The target is a bacterial L-rhamnose mutarotase: MKQAFVMQLKPGCEAQYRQRHDEIWPDLVVLLKDYGIADYHIYLQPQTLQLFAHCSVPDNFDGAALKQEAVMQRWWHSMSPLMATLPGSHEPLSIPLQPMFCLE

The starting antibody Fv has a heavy chain (HC) and a light chain (LC), each numbered sequentially: VH: EVQLVESGGGLVRPGRSLRLSCTVSGFTFSDHEMSWVRQAPGKGLEWISFIQSKIYGETKEYAASVKGRFTISRDDSKNIAYLQMNSLKTEDTAVYYCTRYEYILGSAEYYTVEEVWGQGTTVTVSS VL: DIQMTQSPSSLSASVGDRVTITCRTSQDIYTDLAWYQQKPGKAPKLLIFDASRLATGVPSRFSGSGSGTVFTLTISSLQPEDFAAYYCQQYYSPTLTFGQGTRLEIK

Folding the sequences together gives this model.
């Protein structure tokens, strides 16, 4: 099952955001793969600072359980100064995108 | 047009219960976090609770002053957020507002937030 | 909970004045700070979010600055409609908190 969403980077945080993902924690990679996340790509629109992302998840993907994982929460905490987050949360603001076309 | 309308306020004795409703229109309610904020007569603003949308796990949080007594919930099929207030105290006397955040992504340098408040509903807890 | 302290608690000023209100936090909240305006008998109105970004429709005479533990709201040239109560709010912690408020009155 495909998911796509958009997030918002804060001004001046482009290089640091990229560096943090270049140095992504091995424990986080293991966690995401254990939940079945695959083909995870993030693209920056450099004029808007929007971060467009898509990935594949299994049909039984438990996103609520993933959010409770300590590694996931520590990662979000470390990233939260660089990007827009939900109020009272370190989770990135993430707006789901509607699928409009798929060429198979 | 976005609208938030609180209802369910009134006069109630200490120790009793009351349920507030926030009926929303003009936007896709299921996509948004909802909050309750109260203001006692002549006092400042006090945040009480929020509930995230289902996509963010419907996470709920409470101020220490109401935790264990108040429960926030939502019914996305009816476009209503609720605040169940149990074991009411005289200190809970206030105008109760519901609020909503919406992030407006636009030009790269200037994303913004539109926050919408209801007009409030008054809860009076007295003997 | 993160404690929010505003100063001054009240302020008298004239139309055209430049006014500054300060909010201090008990811990680092980065830029997760909002400013609200409330007129008597009305619901609060969001002015500033992310410490310095203007909400939709807010006049440019309002500005916010700061990060970490000290934040300021500035009105560069006070207008008659700006006489109101002002509140800061942090949204870094899951338990959100408001400052105690600053009442801005006409001199």

Every structure and outcome here is a prediction, and none rests on measured binding.

The first candidate combines HC F50M with LC Y92T. HC F50, in CDR-H2, only grazes target P87 and G88, while LC Y92, in CDR-L3, hydrogen-bonds to target H77 and rests against H90. The modelled interaction gets much weaker, and no reliable binding arrangement emerges. Threonine is probably too short to replace the tyrosine's contacts, though either change could be responsible.

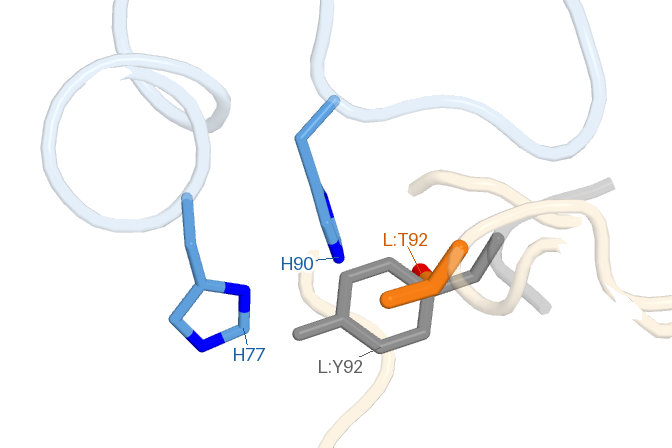
LC Y92T is shown by target H77 and H90, with the old side chain gray, the new one orange and target residues blue. Dashes in these pictures mark polar contacts in a single prediction; only those that persist from model to model count as bonds in the text.

Next, HC Y56H is paired with LC D32R. The tyrosine, in CDR-H2, lies against target L86, E91 and S94 and hydrogen-bonds to the S94 backbone; the CDR-L1 aspartate just brushes target K10 and T85. This candidate comes out ahead in the prediction and becomes the incumbent. HC H56 keeps the L86 contact and the S94 bond, and its backbone bonds to target K67. LC R32 hydrogen-bonds to target T85 and the backbones of S80 and M83. These bonds may outweigh the arginine's proximity to positively charged K10 and a lost contact between HC E33 and target P87, but neither change is tested alone.

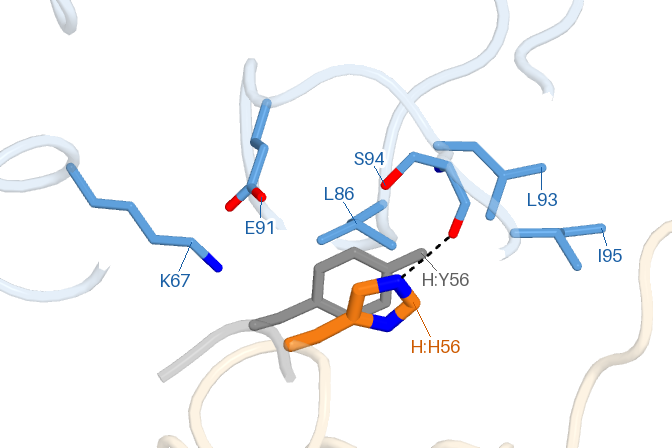
HC Y56H is shown among target K67, L86, E91 and S94.

HC G106S adds a side chain to a CDR-H3 glycine that skims target Q8, T48 and Q50. The change is expected to hurt. Serine makes no lasting target contact, and the loop may need the backbone freedom of glycine.

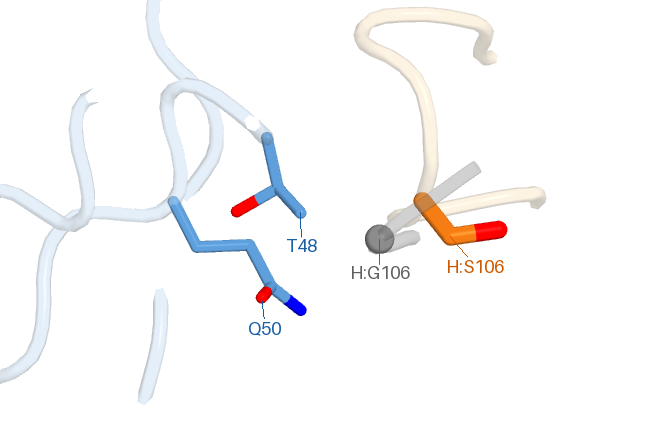
HC G106S is shown near target T48 and Q50.

HC Y103H and HC Y111S together replace two CDR-H3 tyrosines, the first lying against target L93 and the second against Q8 and A84. The pair underperforms badly in silico, leaving no dependable model of the complex. Both replacements are smaller, so lost packing surface is a plausible cause, although their shares cannot be separated.

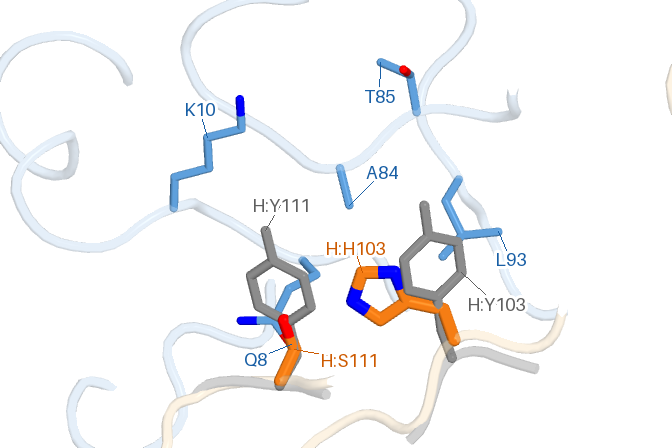
HC Y103H and Y111S are shown with target Q8, A84 and L93.

Another candidate joins HC I55M to HC L105N. The CDR-H2 isoleucine sits against target P96, and the CDR-H3 leucine nestles among target V6, Q8, Q50 and I95. The prediction puts it far behind and cannot place the antibody with confidence. Polar asparagine seems a poor partner for valine and isoleucine, but the methionine may also contribute.

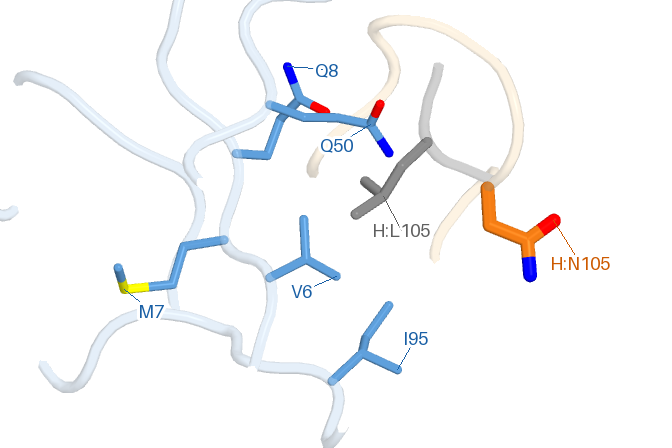
HC L105N is shown among target V6, Q8, Q50 and I95.

LC P94S alters a CDR-L3 proline that scarcely meets target G88. The modelled interaction gets weaker. Serine is just as marginal there, while LC Y91 loses its packing against target P87 and HC F50 takes up contact with that residue. Proline may serve mainly to hold the loop in shape.

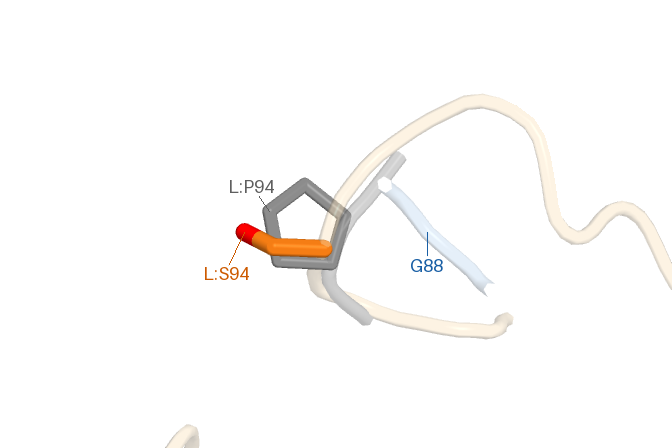
LC P94S is shown beside target G88.

LC P94S is then combined with HC F50W, which enlarges a ring at the fringe of target P87. This candidate falls far behind in the prediction, with no trustworthy bound structure. The drop exceeds that of the serine alone, suggesting that tryptophan fits poorly, at least in this pairing.

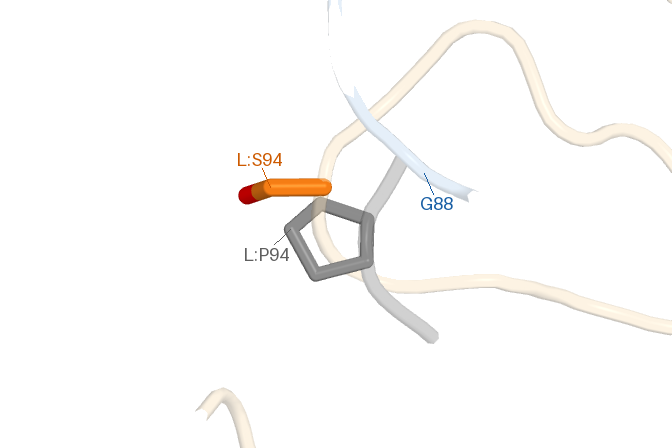
LC P94S, here accompanied by HC F50W, is shown near target G88.

LC P94Y puts an aromatic ring in place of the same proline at the edge of target G88. It underperforms in silico, despite a new hydrogen bond between its backbone and that of G88. With small and large replacements both behind, proline's constraint on the backbone is the likelier asset.

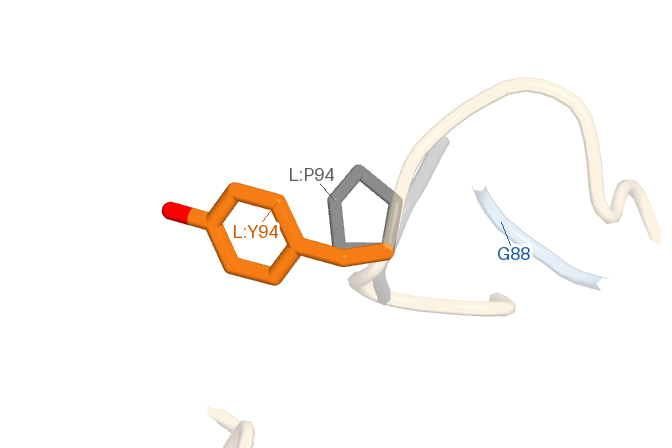
LC P94Y is shown next to target G88.

LC Y91S shrinks a CDR-L3 residue that lies against target P87 and shares a backbone-to-backbone hydrogen bond with G88. The modelled interaction gets stronger, making this the incumbent. Serine keeps both contacts, so the ring appears dispensable. LC R32 now bonds to the backbones of target L86 and S89 in place of S80 and is no longer close to K10, while LC T31 loses its bond to K10. Removing the ring may give the arginine room to settle more favorably.

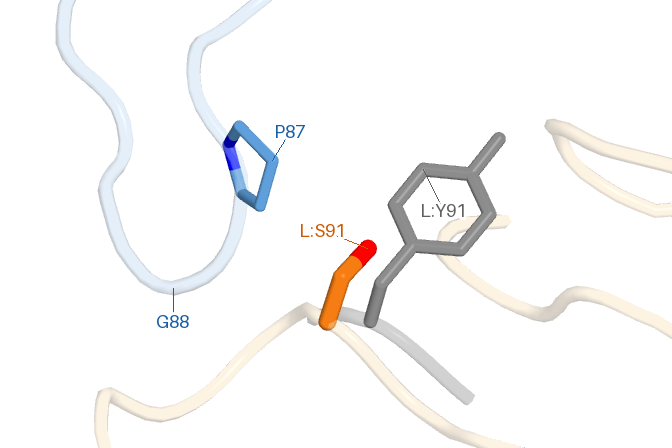
LC Y91S is shown with target P87 and G88.

HC G57P replaces a CDR-H2 glycine in glancing contact with target K67. It is expected to hurt severely, and no convincing complex is found. Proline restricts the backbone and removes its amide hydrogen, which could distort the loop carrying HC I55 and H56.

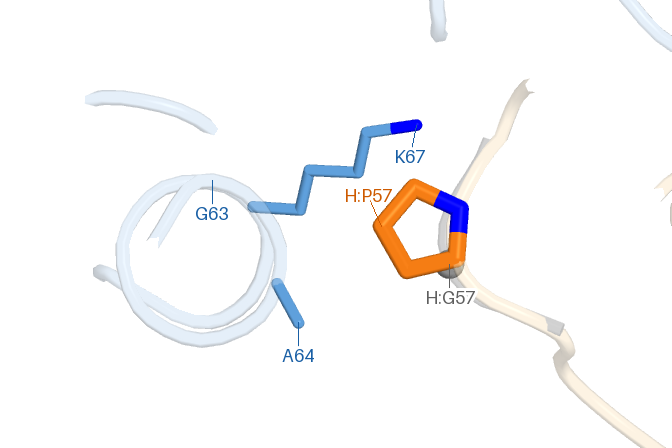
HC G57P is shown near target G63, A64 and K67.

HC Y111W enlarges a CDR-H3 aromatic residue that, in the incumbent, leans on target Q8. The candidate outperforms in silico and is carried forward. Tryptophan reaches target K10 and A84 as well as Q8, its broader ring probably covering more of their nonpolar atoms.

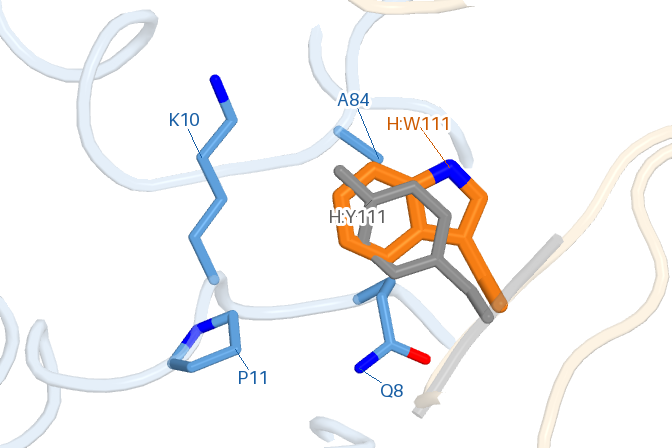
HC Y111W is shown among target Q8, K10, P11 and A84.

On this new incumbent, HC G57P and LC P94S are tried together, replacing residues that lightly touch target K67 and G88, respectively. The modelled interaction becomes much weaker. HC P57 meets target A64, and LC S94 remains peripheral. HC H56 trades its backbone bond to target K67 for another hydrogen bond to that lysine and loses the S94 bond, while HC I55 leaves target P96. This fits a displaced CDR-H2, and each change has already fallen behind alone.

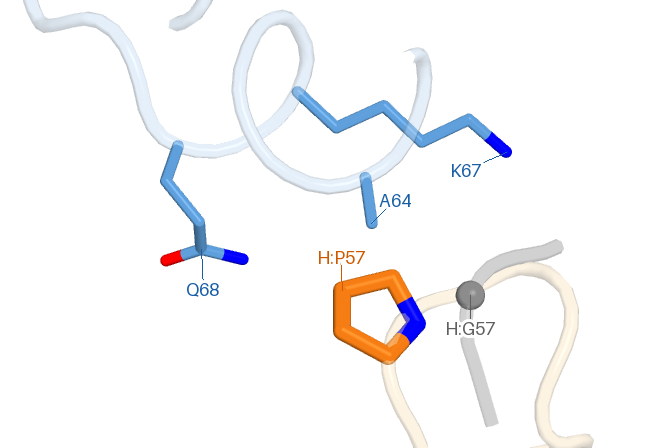
HC G57P is shown alongside target A64, K67 and Q68.

HC S107G removes a CDR-H3 side chain with no persistent target contact. It comes out behind in the prediction. Glycine makes no lasting contact either, and LC Y30 loses a hydrogen bond to the backbone of target P81. The local contacts do not explain the result, though added loop flexibility might.

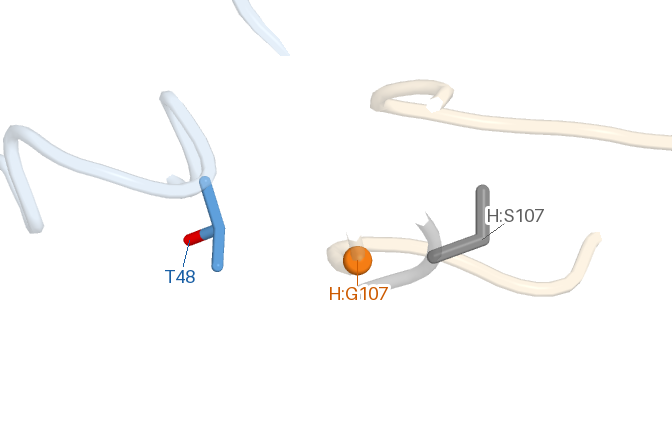
HC S107G is shown near target T48.

HC E33L is paired with LC Y30H. The CDR-H1 glutamate has no regular partner on the target, whereas the CDR-L1 tyrosine rests on target P81 and bonds to its backbone. The prediction is about level, and the incumbent stays. Leucine just reaches target P87, histidine keeps only a faint contact with P81, and HC H56 loses its backbone bond to target K67. The changes may offset each other, or both may matter little.

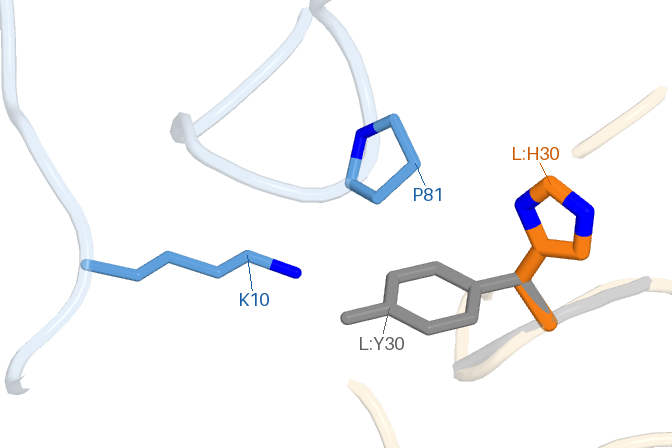
LC Y30H is shown with target K10 and P81.

LC Y30H is also tried with HC G57P, replacing the tyrosine on target P81 and the glycine near target K67. This combination underperforms by a wide margin in silico and yields no credible placement. The proline causes a large drop on its own, so little can be inferred about the histidine.

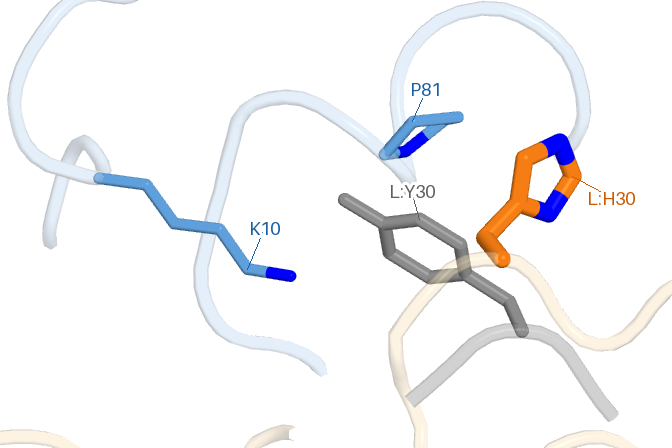
LC Y30H, here accompanied by HC G57P, is shown near target K10 and P81.

The best design overall carries HC Y56H, HC Y111W, LC D32R and LC Y91S. It comes out far ahead of the start in the prediction, with moderate confidence in the modelled interface.

Its sequence is: VH: EVQLVESGGGLVRPGRSLRLSCTVSGFTFSDHEMSWVRQAPGKGLEWISFIQSKIHGETKEYAASVKGRFTISRDDSKNIAYLQMNSLKTEDTAVYYCTRYEYILGSAEYWTVEEVWGQGTTVTVSS VL: DIQMTQSPSSLSASVGDRVTITCRTSQDIYTRLAWYQQKPGKAPKLLIFDASRLATGVPSRFSGSGSGTVFTLTISSLQPEDFAAYYCQQSYSPTLTFGQGTRLEIK

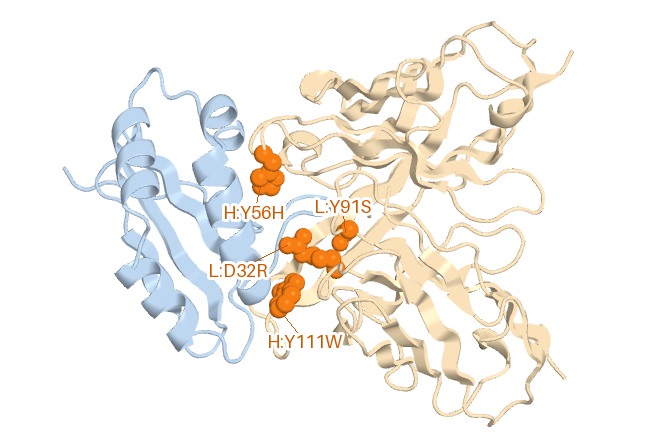
The whole final complex is shown with the target pale blue, the binder pale orange and the changed side chains as orange spheres.

For this target, the predictions favor large nonpolar and aromatic side chains on CDR-H3. The clearest case is tryptophan at HC 111, covering target Q8, K10 and A84. Around it, HC L105 meets target V6 and I95, HC Y103 meets P87 and L93, and HC Y110 meets P11, T48 and L49. From CDR-H2, HC I55 contacts target P96, and HC H56 bonds to K67 and S94.

The light chain supplies much of the hydrogen bonding. A small serine at LC 91 is favored against target P87 and G88, together with an arginine at LC 32, introduced alongside HC H56, that bonds to target T85, S89 and H90. LC Y92 engages target H77 and H90, and LC Y30 rests on P81, though its importance is uncertain. Target K10 forms a salt bridge with LC D50 and, in the final model, again bonds to LC T31.

The predictions also favor keeping HC G57, G106 and S107 and LC P94, which hardly contact the target but probably shape the loops. They argue strongly against proline at HC 57. Smaller or more polar replacements at HC 103, 105 and 111 or LC 92, and changes to HC F50, also look risky, although that evidence comes only from paired changes.